# An antibody Fv against an anti-anti-sigma regulatory factor

The starting design is an antibody Fv that sits across the strands, loops and a short helix of an anti-anti-sigma regulatory factor from Micromonosporaceae. Every structure, gain, loss and neutral result here is a computational estimate, not a measurement.

Target sequence: MPQTSDRQPSLVDIERGDDGTLVVVPHGTVGAEHAGPLRRILVQAFRRERPSLVILDLADVAAVDPINLGTLIAAGEIAADQRVPIYYDNPPPILAGQLAAAGIPHQHVRTTDS

Starting design: VH: EVQLVESGGGLVQPGGSLRLSCAASGFTFKYNRIHWVRQAPGKGLEWVGWISGRSGRTDYADSVKGRFTISADTSKNTAYLQMNSLRAEDTAVYYCARESLYFDYWGQGTLVTVSS VL: DIQMTQSPSSLSASVGDRVTITCRASQDINDNLAWYQQKPGKAPKLLIYSADTLQSGVPSRFSGSGSGTDFTLTISSLQPEDFATYYCQQGYKYPWTFGQGTKVEIK

Predicted structure:
């Protein structure tokens, strides 16, 4: 069992701005326990909320498993289809490489901003 | 409605100082980067630098590094450009712009004239 | 720094003409290119980002193409409100740099 508290948003946090900005903050080693919450947050955002800007804040991410990596990549594809700006902020070097290999545009990845 | 309004431009002598303000409304400064871009009379656009509303980190063009400082007051949703050791070549209209992959909103600009 | 070179520096055209402006980057910037329109006394306005994607509210007569180092802005049928100066800008890495501009004037 993970040591994170179910009464706190310790797996994935959300920040919402008055301007329609959505910030999604996954924590730690992003694995099986993150997959449901992360996907639900992103699907809800793109399907119902129609944010004006999405920030995937990856500063506290140690690593990402293949399923969650697929979710992060899919978010970028959906954002492009809906013409929603999206950023991948401060991914660790391995994750940054995985995003680039998957075709995430360079200008969508921001370093030193977390 | 997203809006950026620059102020503080004017006439200043070479070697002088001036502080510009960029007041933002319609978006939360904390989640965004604000850039300064300048345009000398009859000339093109030149990037000056940026500040992150989230971290306060900055970066600068080499032409202004060491002379200009960008800062922010997040409680006022306002960015600032402190310009020191001004030179004639700093004469320009100074714009602030919001980063959304590129510059999606710009202020109207404020003119800085550096002349004896 | 990445140098951005626009061509031509100016052109004259009539309403209804097809106008093409080019922009060349000094190194490969993939699709990290934006186009801006600026009218006298006004701030620039974003037209196209990511080389080929129209900003919201921009008329469909504007289009962008290209990747790598060579990019094109096309206005398919020039309108009176399109007489302006156009700038390309790379967003690949800081410092973000602009082309020198292309002035489109009425013939």
């Amino acid at each position: 069992m993970p040591q994170t508290s179910d009464r706190q948003p310790s797996l994935v946090d959300i920040e919402r701005g008055d301007d329609g900005t959505l910030v999604v903050v996954p924590h730690g080693t992003v694995g099986a326990e993150h997959a449901g919450p992360l996907r639900r947050i992103l699907v809800q955002a793109f399907r119902r909320e129609r944010p004006s800007l999405v920030i995937l804040d990856l500063a506290d991410v140690a690593a990402v498993d293949p399923i969650n990596l697929g979710t992060l990549i899919a978010a970028g594809e959906i954002a492009a289809d809906q013409r929603v700006p999206i950023y991948y902020d401060n991914p660790p070097p391995i994750l940054a490489g995985q995003l680039a290999a998957a075709g995430i545009p360079h200008q969508h990845v921001r370093t030193t901003d977390s | 409605e997203v809006q950026l309004v620059e102020s503080g431009g004017g006439l200043v002598q070479p070697g002088g100082s001036l502080r510009l303000s960029c007041a933002a409304s319609g978006f939360t400064f904390k989640y965004n980067r604000i850039h300064w871009v300048r345009q000398a009379p009859g000339k093109g656009l030149e990037w000056v630098g940026w500040i992150s509303g989230r971290s306060g980190r900055t970066d600068y063009a080499d032409s202004v590094k060491g002379r200009f400082t960008i800062s922010a007051d997040t409680s006022k949703n306002t960015a600032y450009l402190q310009m020191n050791s001004l030179r004639a070549e700093d004469t320009a209209v100074y714009y602030c712009a919001r980063e959304s992959l590129y510059f999606d909103y710009w202020g109207q600009g404020t003119l800085v004239t550096v002349s004896s | 720094d990445i140098q951005m070179t626009q061509s031509p520096s100016s052109l004259s055209a009539s309403v209804g003409d097809r106008v093409t402006i080019t922009c060349r980057a000094s190194q490969d910037i993939n699709d990290n290119l934006a186009w801006y329109q600026q009218k006298p006394g006004k701030a620039p306005k974003l037209l196209i980002y990511s080389a080929d994607t129209l900003q919201s509210g921009v008329p469909s007569r504007f289009s962008g193409s290209g990747s790598g180092t060579d990019f094109t802005l096309t206005i398919s049928s020039l309108q009176p409100e399109d007489f302006a100066t156009y700038y390309c800008q790379q967003g690949y890495k800081y410092p973000w740099t602009f082309g020198q501009g292309t002035k489109v004037e009425i013939k």

Numbering runs sequentially along each chain. Heavy-chain CDR-H1 lies along the target's E15–V23 stretch, CDR-H2 reaches target D57 and T112, and CDR-H3 rests on target P85 and Y87. The light chain meets the target's helix at H106 and Q107. Each variant is compared with the parent sequence, the best design up to that point.

## Heavy-chain N32→D and S100→Y, light-chain N32→A

What do these three CDR replacements do together? They are expected to hurt, so the parent stays. Light-chain alanine cannot keep N32's hydrogen bond to target Q107, and tyrosine adds bulk near target P85 and Y87. Either could matter, but the variant cannot be placed reliably.

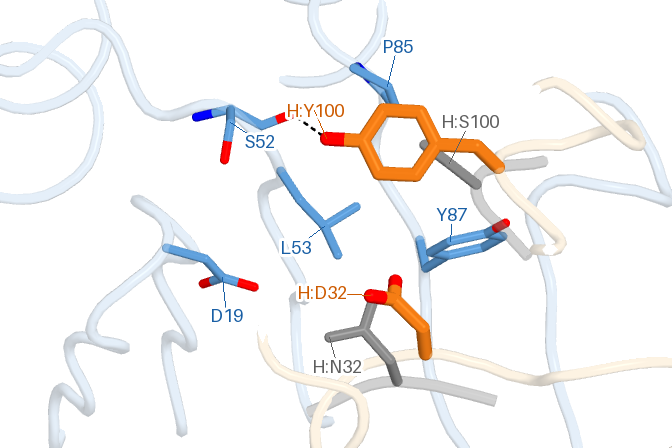
Heavy-chain S100→Y and N32→D near target D19, L53, P85 and Y87, with old side chains gray, new ones orange and target residues blue. These views use one predicted model apiece and draw its polar contacts as dashes; the text follows the consensus of the predictions, so the two can differ.

## Heavy-chain S52→L

How does leucine fare in CDR-H2? The variant is predicted to bind more tightly and becomes the parent. Serine has no consistent partner, whereas leucine reaches target R110, plausibly gaining nonpolar contact with the arginine's hydrocarbon stem.

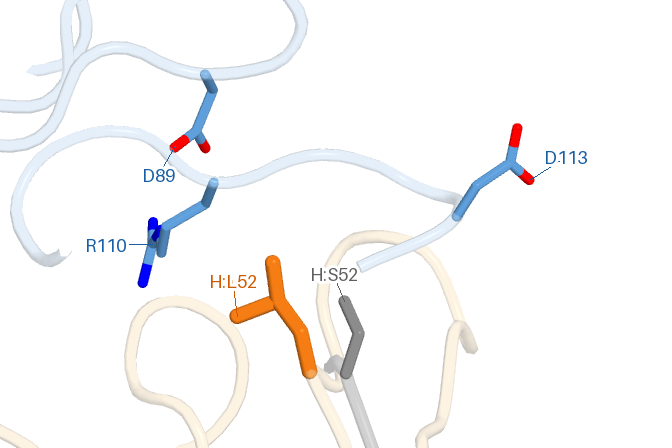
Heavy-chain S52→L with target D89, R110 and D113.

## Light-chain Y49→R

Does this framework replacement matter? Predicted binding is essentially unchanged, and Y49 stays. Tyrosine only grazes target R83. Arginine brings a like charge close to it, apparently at little net cost.

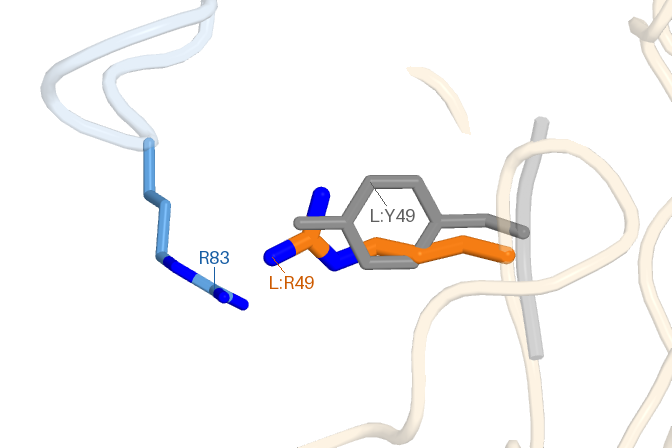
Light-chain Y49→R beside target R83.

## Heavy-chain R57→Y and E99→D, light-chain G91→N

What follows from changing three CDRs this way? Much weaker binding is predicted, and the parent is kept. Heavy-chain R57 lies against target T112, while E99 hydrogen-bonds to target Y87, which a shorter aspartate may not reach. Light-chain asparagine adds bulk near target Q107. With no dependable pose, the cause stays open.

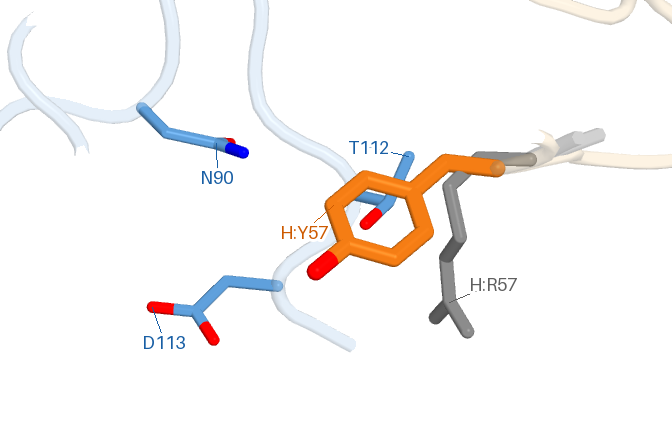
Heavy-chain R57→Y with target N90, T112 and D113.

## Heavy-chain S100→A, light-chain G91→K and Y92→L

How does this set in CDR-H3 and CDR-L3 compare? It is expected to hurt badly and is dropped. Light-chain Y92 hydrogen-bonds to target H106 through its backbone, and lysine in place of the neighboring glycine might disturb that loop. The variant's position is too uncertain to confirm this.

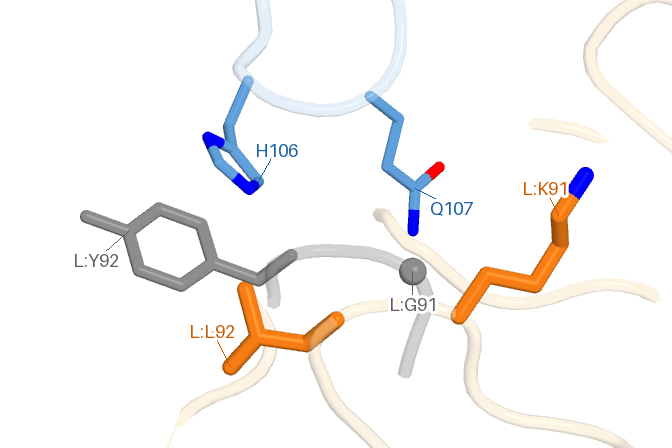
Light-chain Y92→L and G91→K near target H106 and Q107.

## Heavy-chain S100→A

What about this CDR-H3 replacement alone? The variant is predicted to bind more weakly, so serine remains. Alanine turns a glancing contact with target P85 into a closer one, but heavy-chain L52 loses target R110, which may outweigh the gain.

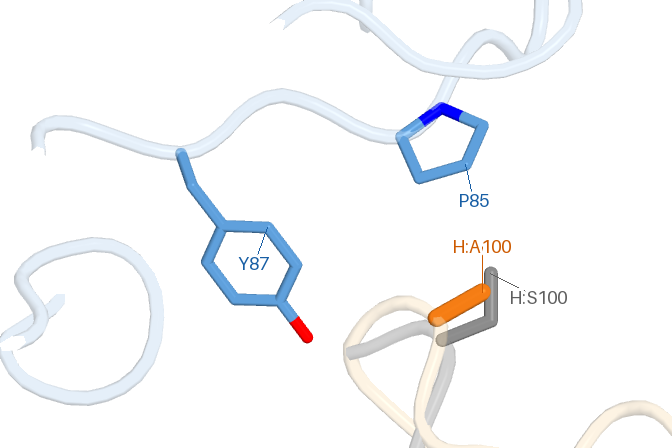
Heavy-chain S100→A beside target P85 and Y87.

## Light-chain N32→H and Y49→F

What do these aromatic replacements do? They are expected to hurt severely, and neither is kept. The pair removes the CDR-L1 amide that bonds to target Q107 and a framework hydroxyl near target R83. No trustworthy pose shows what the new rings do.

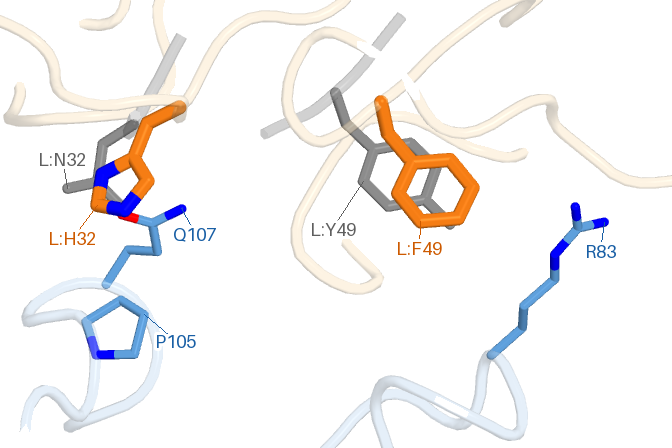
Light-chain N32→H and Y49→F with target R83, P105 and Q107.

## Heavy-chain F27→R and D59→R, light-chain Y49→E

How do these charge changes play out? Predicted binding falls sharply, leaving the parent in place. The original residues only brush target D19, S114 and R83, respectively, so lost contacts explain little. Despite opposite charges at D19 and R83, no reliable pose emerges.

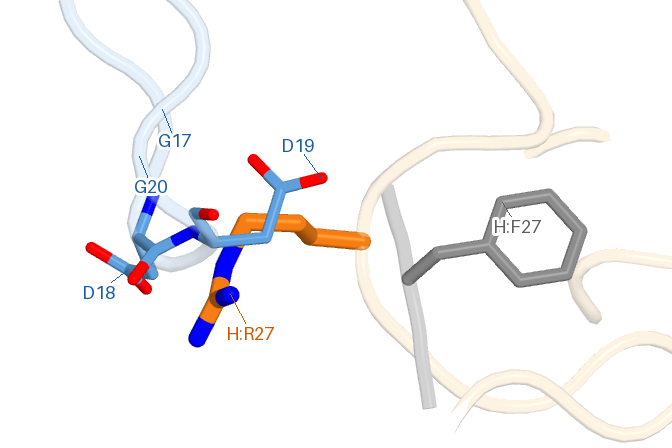
Heavy-chain F27→R, laid onto the parent's pose, near target G17, D18, D19 and G20.

## Heavy-chain T28→L and S55→G

What comes of this CDR-H1 and CDR-H2 pair? It is expected to help, and both replacements carry forward. Leucine gives up threonine's hydrogen bonds to target D19 and settles against target R16 and G17. Position 55 has no lasting contact either way.

Heavy-chain R98 now forms a salt bridge with D19, and light-chain Y49 and T53 hydrogen-bond to target R83. These gains may outweigh heavy-chain Y31 and L52 losing target T21 and R110, though neither replacement can be credited alone.

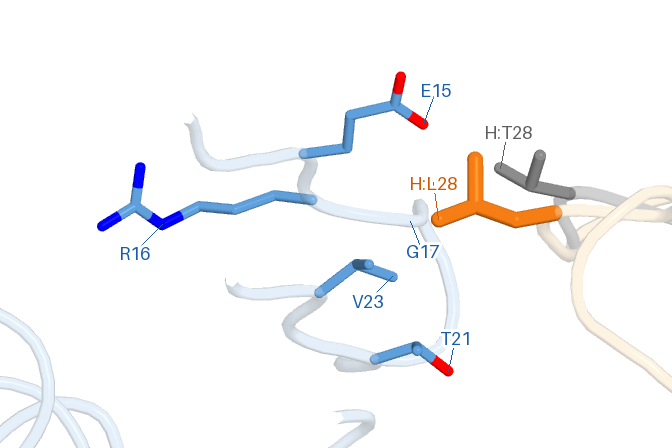
Heavy-chain T28→L, with the old binder laid onto the new pose, near target E15, R16, G17, T21 and V23.

## Heavy-chain L101→T, light-chain S50→M

What happens with these CDR-H3 and CDR-L2 replacements? The variant is predicted to bind far more weakly and is set aside. Heavy-chain L101 covers target P85, Y87 and H108, with a backbone hydrogen bond to Y87. The smaller, polar threonine keeps only P85. That loss probably exceeds the gains, which include light-chain methionine's contact with target R83.

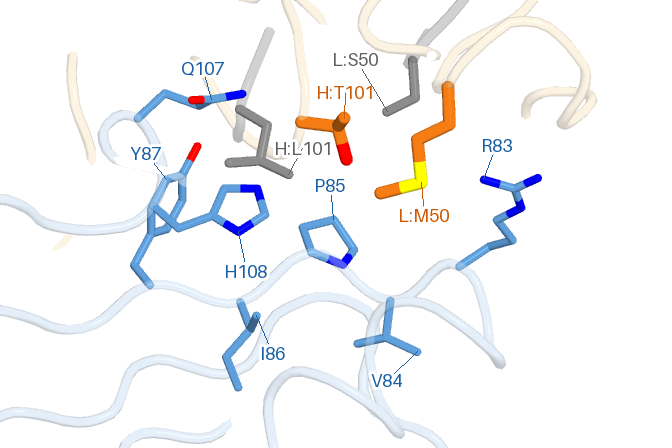
Heavy-chain L101→T and light-chain S50→M with target R83, P85, Y87 and H108.

## Heavy-chain L28→A, light-chain T53→H

How do these CDR-H1 and CDR-L2 replacements fare? They are expected to hurt greatly, so the parent stands. Alanine trades leucine's contact with target R16 and G17 for a backbone bond to target D19. Histidine touches target R83 without threonine's hydrogen bond. The binder shifts, breaking the salt bridges from heavy-chain K30 and R98 to target E15 and D19, a likely part of the cost.

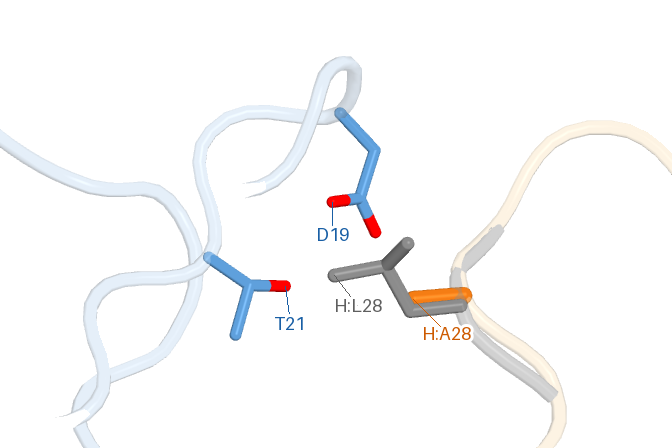
Heavy-chain L28→A, with the old binder laid onto the new pose, near target D19 and T21.

## Heavy-chain K30→R, light-chain N32→W and Y49→R

What does this trio do? Tighter binding is predicted, and the variant becomes the parent. Heavy-chain R30 preserves the salt bridge to target E15. In CDR-L1, tryptophan exchanges a hydrogen bond to target Q107 for broad contact with P105, Q107 and H108. Light-chain R49 keeps the bond to target R83's backbone and adds target P85. The wider coverage plausibly helps, but the contributions are not separated.

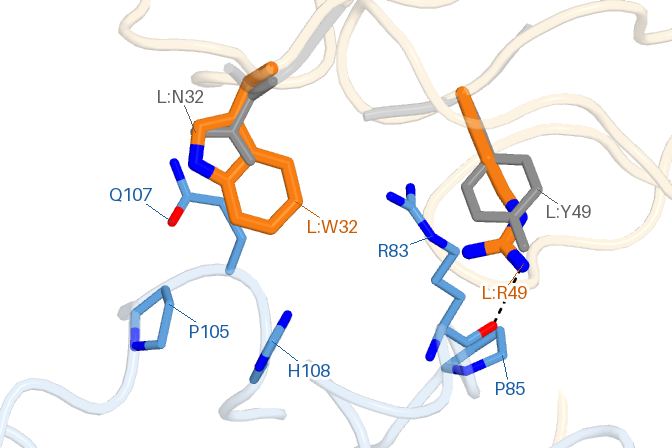
Light-chain N32→W and Y49→R with target R83, P85, P105, Q107 and H108.

## Heavy-chain R54→K

Does swapping one basic residue for another in CDR-H2 matter? The predicted effect is neutral, and arginine stays. Arginine forms salt bridges with target D57 and D89, while lysine keeps only D57, suggesting that D89 adds little.

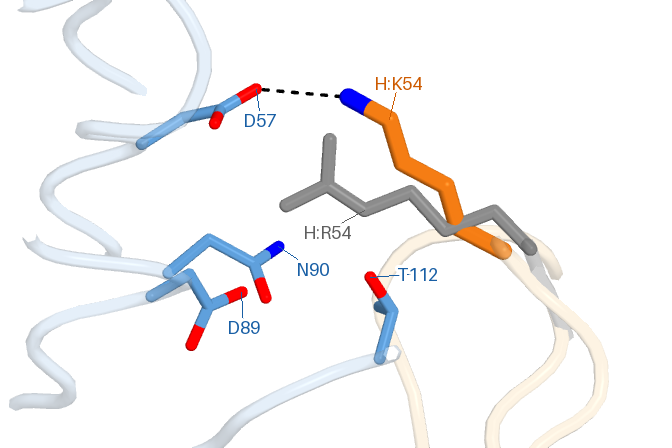
Heavy-chain R54→K with target D57, D89, N90 and T112.

## Heavy-chain L28→Y, Y31→E and E99→A

What results from these CDR-H1 and CDR-H3 replacements? Far weaker binding is expected, and none is retained. Heavy-chain Y31 covers target V23 and I55 and hydrogen-bonds to target D57, a setting likely to disfavor glutamate. Alanine cannot supply E99's bond to target Y87, and tyrosine may not fit leucine's place by target E15 and G17. The variant's pose is unresolved.

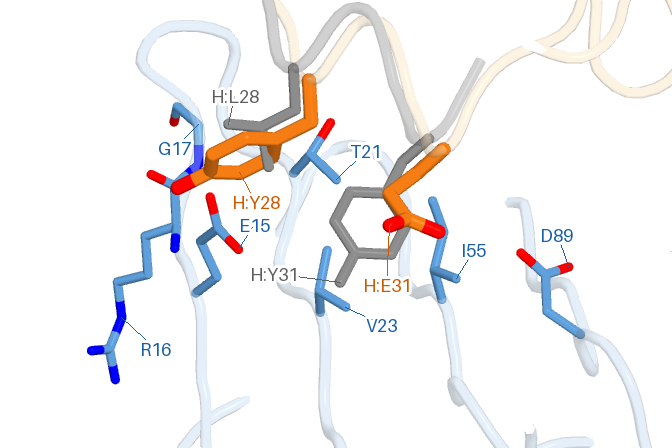
Heavy-chain Y31→E and L28→Y, laid onto the parent's pose, near target E15, G17, V23 and I55.

## Light-chain R49→E

What does reversing this framework charge do? It is expected to hurt, so arginine is kept. Although opposite in charge to target R83, glutamate hardly reaches it, and loses both the bond to its backbone and the contact with target P85. Reach and hydrogen-bond donation seem to matter more here than charge.

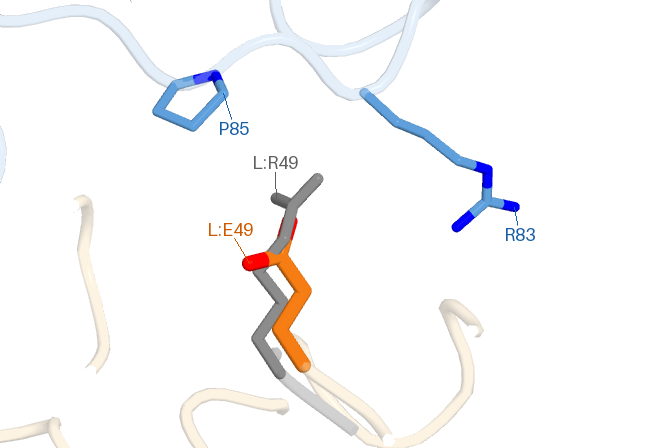
Light-chain R49→E beside target R83 and P85.

## Heavy-chain L52→S, G53→P and S100→A

How do these CDR-H2 and CDR-H3 replacements combine? The variant is predicted to bind more tightly, and all three carry forward. The restored serine touches target T112, as leucine does in the parent. Proline has no steady contact, and alanine only skims target P85 and Y87.

Heavy-chain G56 and R57 gain backbone-to-backbone hydrogen bonds with T112, and heavy-chain R33 bonds to target T111's backbone. Proline may stiffen CDR-H2 into a suitable shape, but it is not tested alone. Since S100→A is expected to hurt by itself in an earlier parent, context appears to matter.

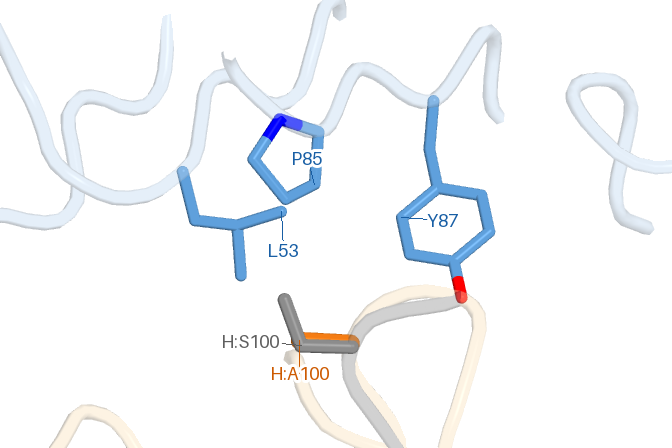
Heavy-chain S100→A with target L53, P85 and Y87.

## The resulting design

This last variant is the best overall, predicted to bind much more tightly than the start and with a confidently modelled interface. It carries heavy-chain T28→L, K30→R, G53→P, S55→G and S100→A, plus light-chain N32→W and Y49→R.

Final design: VH: EVQLVESGGGLVQPGGSLRLSCAASGFLFRYNRIHWVRQAPGKGLEWVGWISPRGGRTDYADSVKGRFTISADTSKNTAYLQMNSLRAEDTAVYYCAREALYFDYWGQGTLVTVSS VL: DIQMTQSPSSLSASVGDRVTITCRASQDINDWLAWYQQKPGKAPKLLIRSADTLQSGVPSRFSGSGSGTDFTLTISSLQPEDFATYYCQQGYKYPWTFGQGTKVEIK

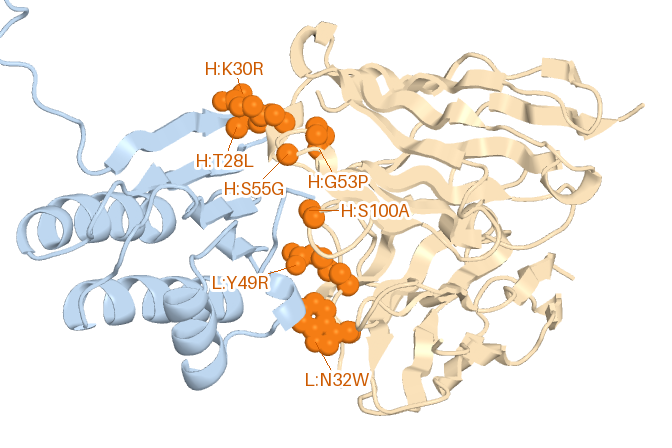
The final complex, with the target pale blue, the binder pale orange and side chains that differ from the start as orange spheres.

## What this target wants

The predictions favor basic residues at heavy-chain 30, 98 and 54, facing target E15, D19 and D57. They favor nonpolar or aromatic coverage from heavy-chain L28 at target E15 and G17, heavy-chain Y31 at target V23 and I55, heavy-chain L101 at target P85 and Y87, and light-chain W32 at target P105–H108. Hydrogen bonds complete the interface: heavy-chain E99 to target Y87, the CDR-H2 backbone to target T112, and light-chain R49 and T53 to target R83.

The predictions argue against glutamate at light-chain 49. Less certainly, because these replacements come in groups, they disfavor shrinking heavy-chain L28, E99 or L101, making heavy-chain Y31 acidic, and enlarging light-chain G91.